# Designing a minibinder for a bacterial N-acetylmuramoyl-L-alanine amidase

The target is a bacterial N-acetylmuramoyl-L-alanine amidase: MPPPPDDTAIRVDHLPYVARLETRPPGAIDLVVIHCTELPDLATARAYGERVLYPSSGTGNSGHWYLDRDGSVVEYVPATRVAHHVRGHNPRSVGIELVNTGRWPRWLDADHQAMDEPYPDAQVDALLGLLATLRRELPSLRHIAGHEDLDTERVPAGDDPSVQVARKRDPGPLFPWPRVLAACGLHRIP

The starting minibinder: EESLEEIKDKLKYILFDFTDGGDGSKISYEEAKIYITFVFLNSDMTHETYQKMLEFLKLFFKR

Predicted complex (target, then binder):
Amino acid sequence: MPPPPDDTAIRVDHLPYVARLETRPPGAIDLVVIHCTELPDLATARAYGERVLYPSSGTGNSGHWYLDRDGSVVEYVPATRVAHHVRGHNPRSVGIELVNTGRWPRWLDADHQAMDEPYPDAQVDALLGLLATLRRELPSLRHIAGHEDLDTERVPAGDDPSVQVARKRDPGPLFPWPRVLAACGLHRIP
Amino acid sequence: EESLEEIKDKLKYILFDFTDGGDGSKISYEEAKIYITFVFLNSDMTHETYQKMLEFLKLFFKR
Repeated sequence: MPPPPDDTAIRVDHLPYVARLETRPPGAIDLVVIHCTELPDLATARAYGERVLYPSSGTGNSGHWYLDRDGSVVEYVPATRVAHHVRGHNPRSVGIELVNTGRWPRWLDADHQAMDEPYPDAQVDALLGLLATLRRELPSLRHIAGHEDLDTERVPAGDDPSVQVARKRDPGPLFPWPRVLAACGLHRIP
Repeated sequence: EESLEEIKDKLKYILFDFTDGGDGSKISYEEAKIYITFVFLNSDMTHETYQKMLEFLKLFFKR
């Protein structure tokens, strides 16, 4: 009995510069970092991820996999390449980006920090499926973190410099950590 | 410490991909501000450099 054709499918749509990203052995990967895009849609996330920001390497910023609100999963960077998604942790980690507006477009405004878009069930179900796949394919995986857990810098708010806001808040307060941790078999850090 | 001229060159580089010299497309001030802020949030750019880039952006678009 063949499996259903669309079960756990990951669409591959690698970034134009993927061949310029540093390679690594799968055994180097022990951490999953959960992000939200803080952008309005997947098309915007693709457009921004494609841009070359670092002339010396010819690369930009992105996660490895992007999960749209309907649960579709796309791979922009394979696990064997080091994506630039979390300063201080890129070589050891893979990045999963959930499409969600977050604080877009007023990320640093004190009056716009709520992050009140929920994560749809289809999107979270796809995440659990992806995490199960990664556990099977990357036997060195042990840990999971939100981007905000690993990058705690605070900066003056754009609308009120007397107030400090988090530079990174993803995946934010509505991300269902209890449900994800109960299912994923990884330990949340720090 | 980065010089003001180095920061200005980085800003021009970051915005270059938004300007298509062949098709006449242009980036608005608000679109440029949004993108520079997103770059700050997702790179090693310091807050000081980001603020200087915003200052240069205002000068560029006020003409």

All structures here are computer models, and all binding effects are predicted from them rather than measured.

## 1. Does I34T/F40M/N42G improve the fit with the target?

No, predicted binding worsens, and the starting design remains the current lead. In the binder's second helix, Thr34 keeps isoleucine's contact with target Trp107 but loses Pro105. Met40 keeps a backbone hydrogen bond to target Arg167 without phenylalanine's packing against it and Leu108. Gly42 gives up asparagine's hydrogen bond to target Lys168. Any of these losses could matter.

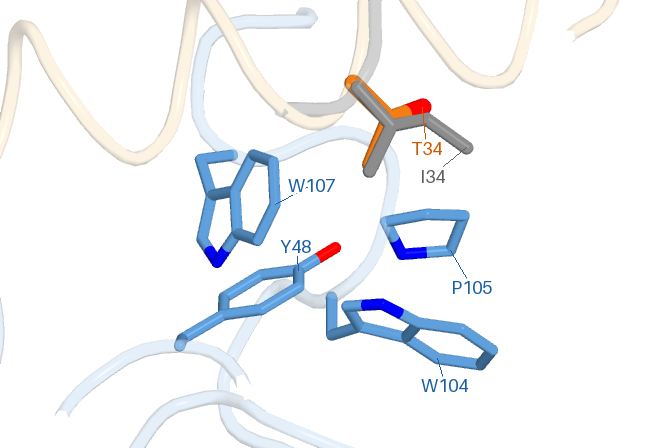
I34T near target Pro105 and Trp107, with the old side chain gray, the new one orange and target residues blue. These views use one predicted model apiece and draw its polar contacts as dashes; the text follows the consensus of the predictions, so the two can differ.

## 2. Would Y35M/L41A/Y50E bind less well than the current lead?

Yes, it is predicted to bind far less well and is dropped. In the current lead, Tyr35 rests against target Tyr48 and Arg51, Leu41 against Trp107, Leu108 and Arg167, and third-helix Tyr50 against Leu108. Losing so much nonpolar surface could explain the result, but the candidate cannot be placed reliably on the target, so its contacts are unknown.

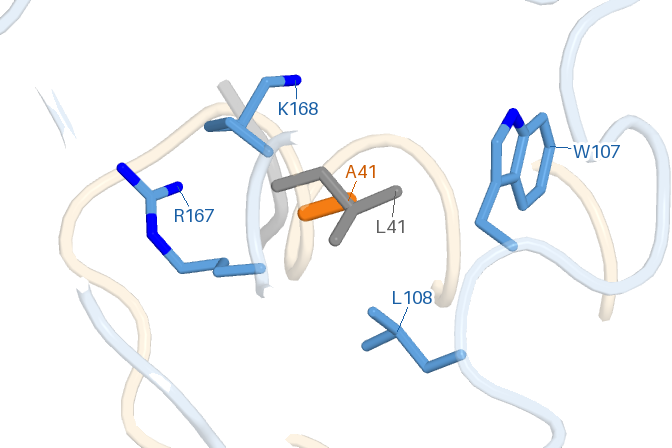
L41A with target Trp107, Leu108, Arg167 and Lys168.

## 3. Does D17E make a stronger or weaker binder?

Stronger, by prediction, and it becomes the current lead. In the first helix, Asp17 offers only a backbone hydrogen bond to target Arg51. Glu17 keeps that, lies against Arg51 and Val52, and hydrogen bonds to the Val52 backbone, probably thanks to its extra carbon of reach.

Nearby binder residues gain too: Tyr13 bonds to the same Val52 backbone, Phe18 meets target Leu53, and Asp20 forms a salt bridge with Arg51.

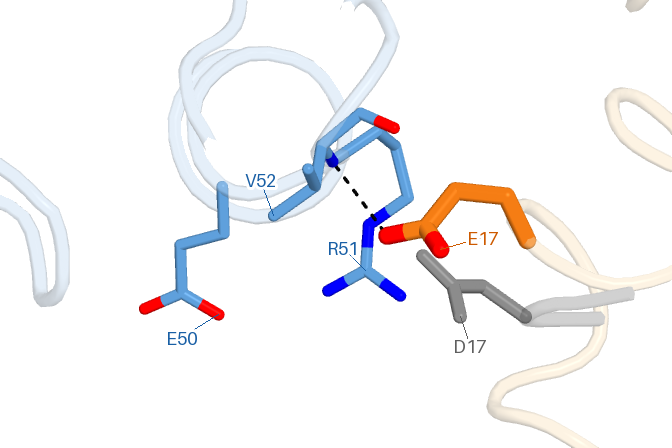
D17E beside target Arg51 and Val52.

## 4. In the model, does L41M tighten or loosen the complex?

Neither, so Leu41 stays. Methionine, also hydrophobic, still covers target Trp107 and Leu108 and keeps the backbone bond to Arg167. It loses the packing on Arg167 and the bond to Lys168, while the binder's third helix loses some contact. A new salt bridge from binder Asp44 to target Arg87 may compensate.

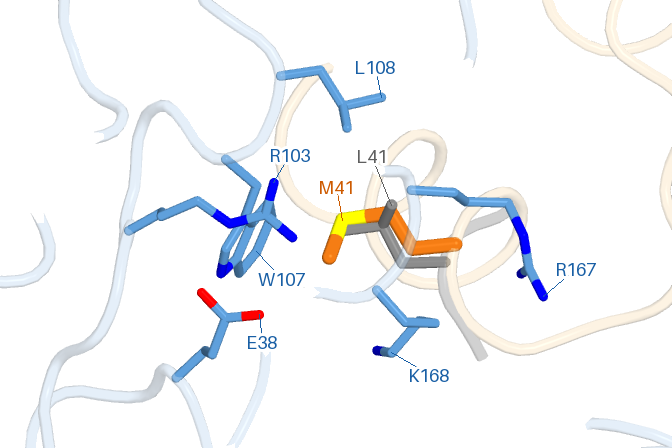
L41M among target Trp107, Leu108, Arg167 and Lys168.

## 5. Does Y13W/E17Q/D44S give the target a stronger partner?

No, the prediction is an equivalent one, and the current lead stands. In the first helix, Trp13 reproduces tyrosine's hydrogen bond to the target's Val52 backbone and its packing on Leu53 and Pro55. Gln17 keeps all of glutamate's contacts, suggesting that reach and hydrogen bonding matter more here than charge. Binder loop residue 44 only grazes target Arg87 either way.

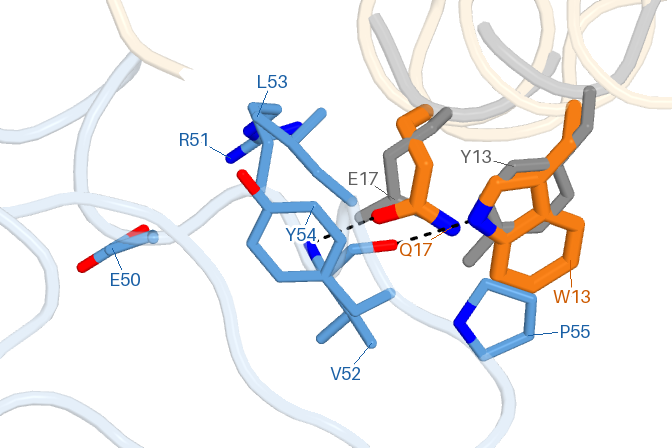
Y13W and E17Q along target Arg51, Val52, Leu53 and Pro55.

## 6. Is E17F/Y35F/F40Y positive, negative or null for affinity?

Most likely negative, the model says, so it is set aside. Phe17 has no polar side-chain group, and both binder residues 17 and 13 lose their bonds to the target's Val52 backbone. Binder Phe18 leaves target Tyr48 and Leu53, while Phe35 adds Arg51 and Leu53 to its Tyr48 contact. Tyr40 loses target Val155. The broken hydrogen bonds are a plausible cause, though no replacement is isolated.

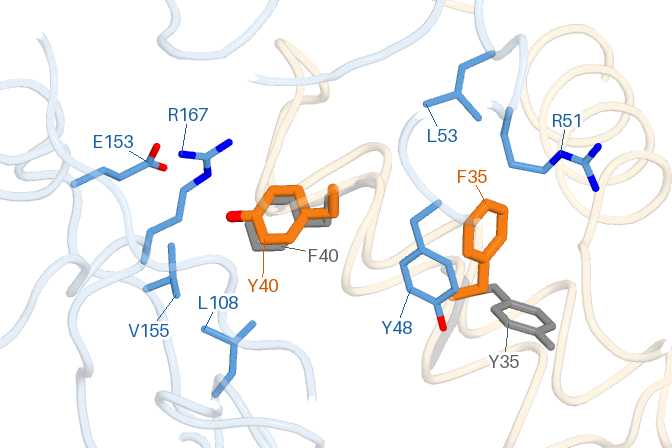
Y35F and F40Y with target Tyr48, Arg51, Leu53, Leu108, Val155 and Arg167.

## 7. Does D44M improve complementarity at the interface?

No, predicted binding is unchanged, and Asp44 stays. Methionine lies against target Arg87, which aspartate only brushes, and binder Ser43 gains a backbone hydrogen bond to that arginine. Meanwhile, binder Phe38 loses target Trp107, so gains and losses may cancel.

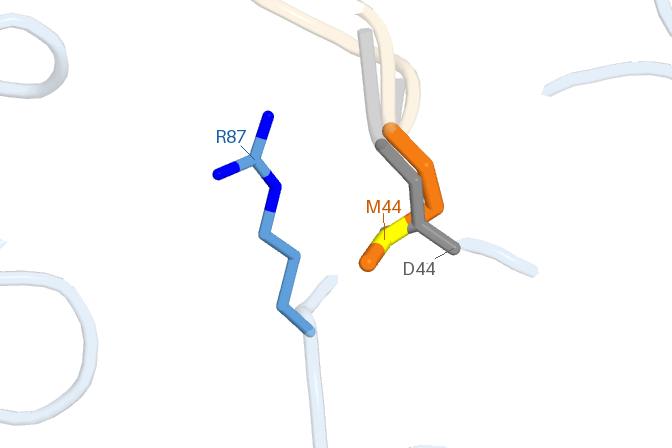
D44M next to target Arg87.

## 8. Would the D20E variant bind less well than the current lead?

No, it is expected to bind about as well and is not adopted. This binder loop position keeps its salt bridge with target Arg51, and the longer glutamate adds packing against it. The extension that helps at position 17 brings no evident benefit here.

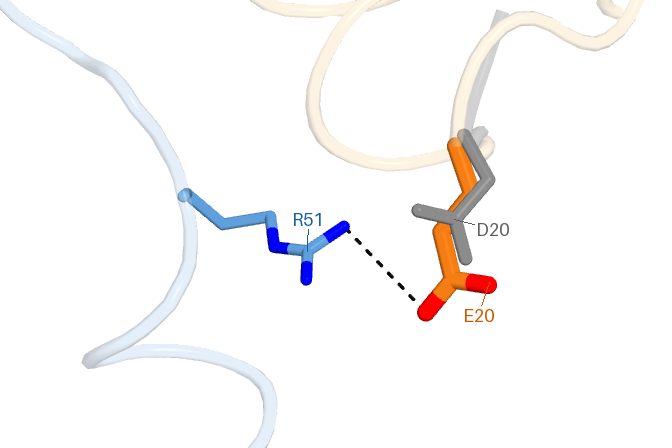
D20E next to target Arg51.

## 9. With D44S, is the binder stronger or weaker?

Neither; predicted binding is comparable, and the current lead is retained. Serine skims target Tyr54 and Arg87, where aspartate skims only Arg87. With acidic, hydrophobic and small polar residues faring alike, binder position 44 appears peripheral.

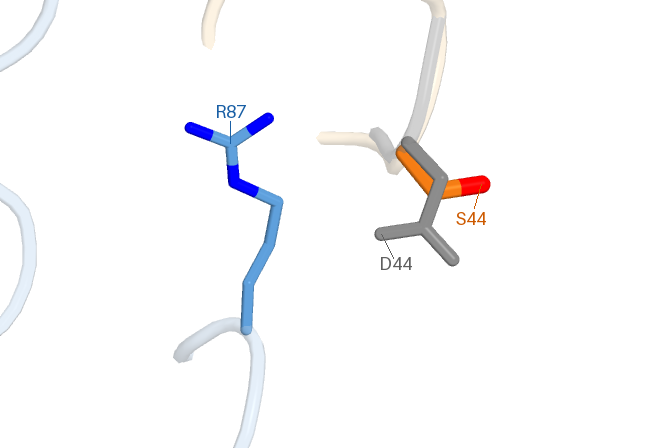
D44S near target Arg87.

## 10. Does N42H/H47W/Y50F tighten or loosen the modelled complex?

It does neither and is not carried forward. His42 preserves asparagine's hydrogen bonds to target Asn61 and Lys168, adding packing on Asn61 and a backbone bond to Tyr54. In the third helix, Trp47 still covers target Val155 and Pro156, and Phe50 still meets Leu108. Each replacement seems able to do its predecessor's job.

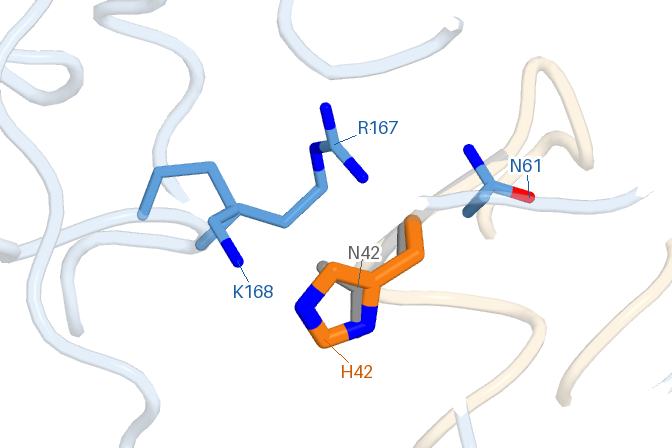
N42H with target Asn61, Arg167 and Lys168.

## 11. Is F18V/F40A/L41N a stronger partner for the target?

No, it is predicted to be a much weaker one and is discarded. Phe18 spans target Tyr48, Arg51 and Leu53, whereas valine hardly reaches Arg51. Ala40 and Asn41 abandon the packing of Phe40 and Leu41 across target Trp107, Leu108, Val155 and Arg167. Binder Glu17 also loses its hydrogen bonds. Smaller or more polar side chains probably leave both regions poorly covered, though their shares of the loss cannot be separated.

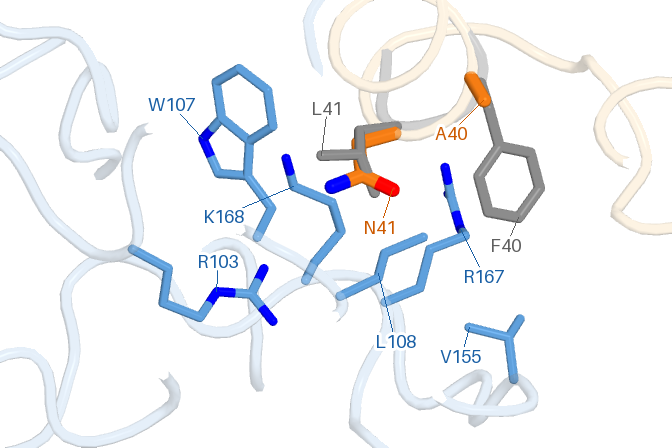
F40A and L41N facing target Trp107, Leu108, Val155 and Arg167.

## 12. How does D20R/H47F/K62G rate for affinity: positive, negative or null?

Most likely null in the model, so the current lead holds. Arg20 trades a salt bridge for a like charge near target Arg51, but binder Glu17 now pairs with that arginine, perhaps cushioning the change. Phe47 sits on target Val155 and Pro156 as histidine does. Binder position 62 has no lasting target contact in either form.

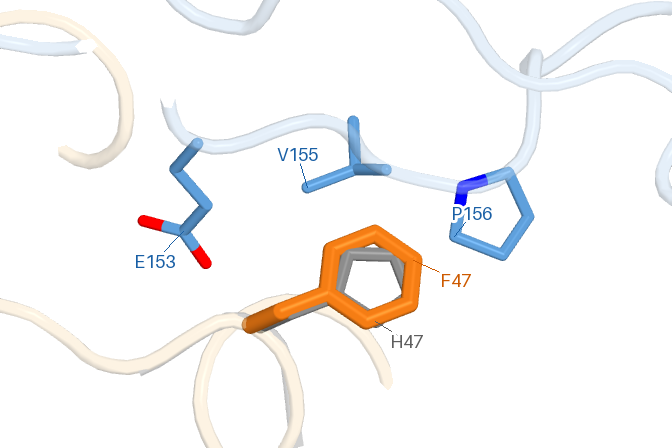
H47F against target Val155 and Pro156.

## 13. Does E17Y/I34K/F40L improve the fit at the interface?

No, predicted binding worsens sharply, and the candidate is dropped. Tyr17 retains only the backbone bond to target Arg51, and binder Asp20 loses its salt bridge. Lys34 touches target Trp107 but no longer Pro105. Leu40 keeps its backbone bond to target Arg167 yet loses the packing on Leu108, Val155 and Arg167. Hydrophobicity alone may not be enough at position 40, although the other replacements could account for the decline.

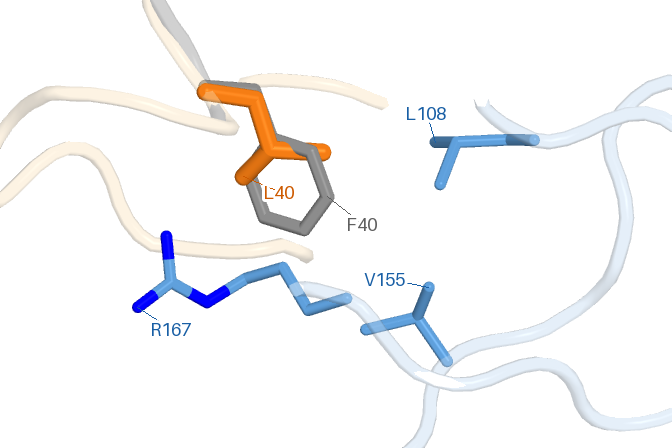
F40L with target Leu108, Val155 and Arg167.

## 14. Would L41R bind the target less well than the current lead?

No, about as well by prediction, and Leu41 is kept. Arginine's long carbon stem lies on target Trp107, Leu108 and Arg167, much as leucine does. Its charged tip forms a salt bridge with target Glu38 but also approaches the positive Arg103 and Lys168, which may offset that gain. As with methionine, preserving the nonpolar contact seems to be what counts.

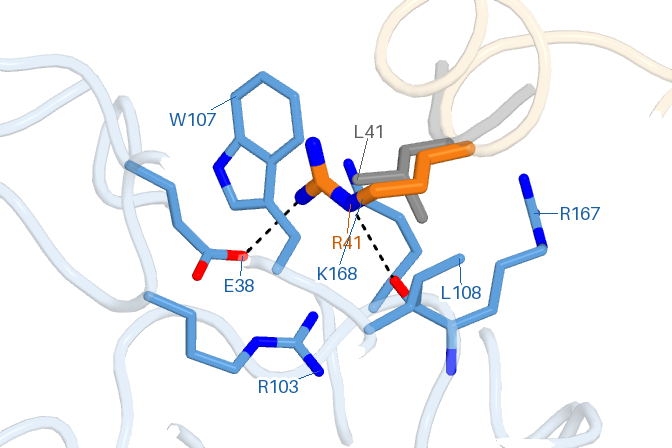
L41R among target Glu38, Arg103, Trp107, Leu108, Arg167 and Lys168.

## 15. Would D20Y make a stronger or weaker binder?

Neither, according to the model, so Asp20 remains. Tyrosine replaces the salt bridge to target Arg51 with packing against the same residue. Taken with the glutamate and arginine variants, this suggests that binder position 20 does not need a negative charge.

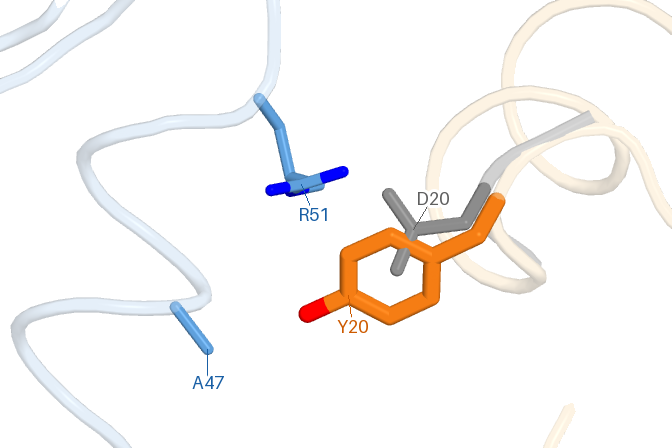
D20Y beside target Ala47 and Arg51.

## 16. In the model, does F38W/S43T/F60R tighten or loosen the complex?

It tightens the complex and becomes the current lead. In the second helix, the larger Trp38 keeps phenylalanine's contacts with target Tyr48 and Trp107, loses Leu39, and reaches Leu53 and Asn61. In the following loop, Thr43 settles against target Leu53 and Tyr54, where serine makes only glancing contacts. Binder Phe18 gives up Leu53.

Binder position 60 has no persistent target contact before or after. Fuller packing by Trp38 and Thr43 is the likely explanation, but neither is tested alone.

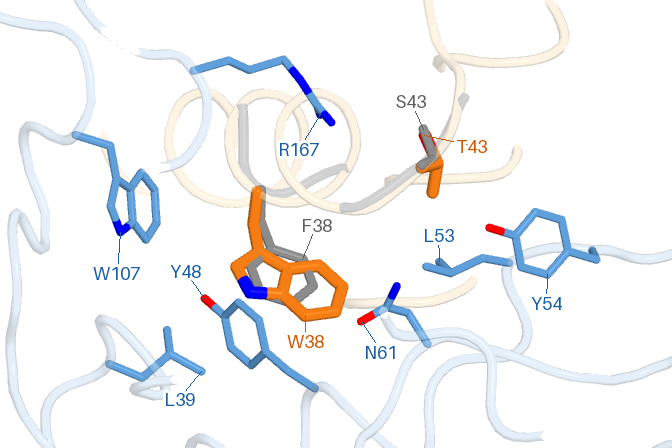
F38W and S43T with target Tyr48, Leu53, Tyr54, Asn61 and Trp107.

## 17. Does Y13I give the target a stronger partner than the current lead?

No, a weaker one is predicted, so Tyr13 stays. Isoleucine still touches target Pro55, but its side chain cannot hydrogen bond to the Val52 backbone. Binder Glu17 loses its own bond there, and Trp38 shifts from target Leu53 and Asn61 toward Leu39. Since tryptophan at position 13 preserves the Val52 bond, a large ring bearing a donor probably helps anchor this region.

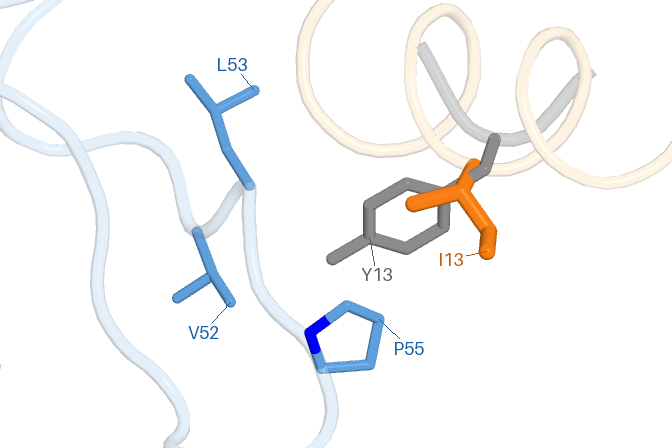
Y13I near target Val52, Leu53 and Pro55.

## 18. Is H47Y positive, negative or null for affinity?

The predicted effect is most likely null, and His47 is retained. Tyrosine rests on target Val155 and Pro156 just as histidine, tryptophan and phenylalanine do. This small nonpolar surface appears to accept any of these rings.

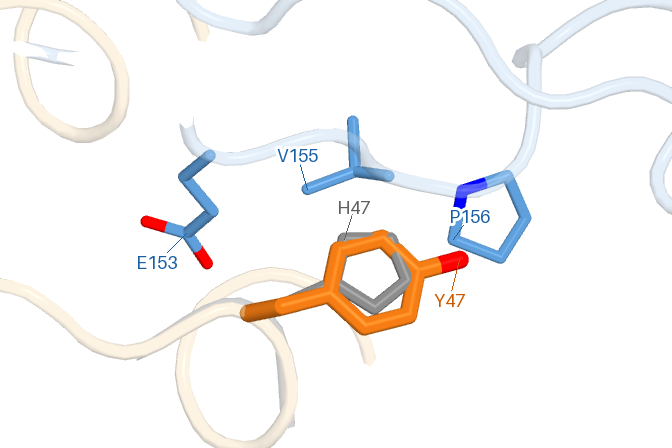
H47Y against target Val155 and Pro156.

## What this target wants from a binder

The best design is candidate 16, which carries D17E/F38W/S43T/F60R and is predicted to bind better than the start, with a confidently modelled interface.

Its sequence: EESLEEIKDKLKYILFEFTDGGDGSKISYEEAKIYITWVFLNTDMTHETYQKMLEFLKLRFKR

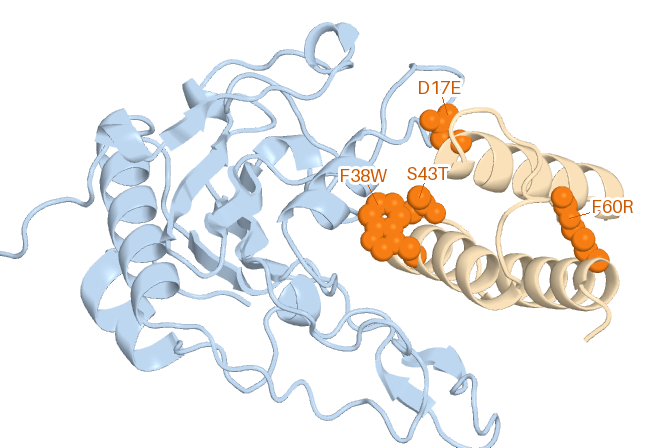
The final complex, with the target pale blue, the binder pale orange and side chains that differ from the start as orange spheres.

Along the target's Arg51 to Pro55 loop, the predictions favor side chains that can hydrogen bond to the Val52 backbone: tyrosine or tryptophan at binder position 13, and glutamate or glutamine at 17. Beside them, binder Phe18 and Tyr35 cover target Tyr48, while Trp38 and Thr43, favored as part of one combination, pack around Leu53.

Around target Trp107, Leu108 and Arg167, the predictions favor broad nonpolar contact from binder Ile34, Thr37, Phe40 and position 41, where leucine, methionine and arginine all serve. Binder positions 40 to 42 also supply backbone hydrogen bonds, and asparagine or histidine at 42 reaches target Lys168. Rings suit binder positions 47 and 50, while 20 and 44 tolerate varied chemistry without a predicted gain.

The clearest things to avoid are isoleucine at binder position 13 and a return to the short aspartate at 17. Aromatics at 17, short side chains at 18 or 41, and any replacement of Ile34 or Phe40 also look risky, though that evidence comes only from combined replacements.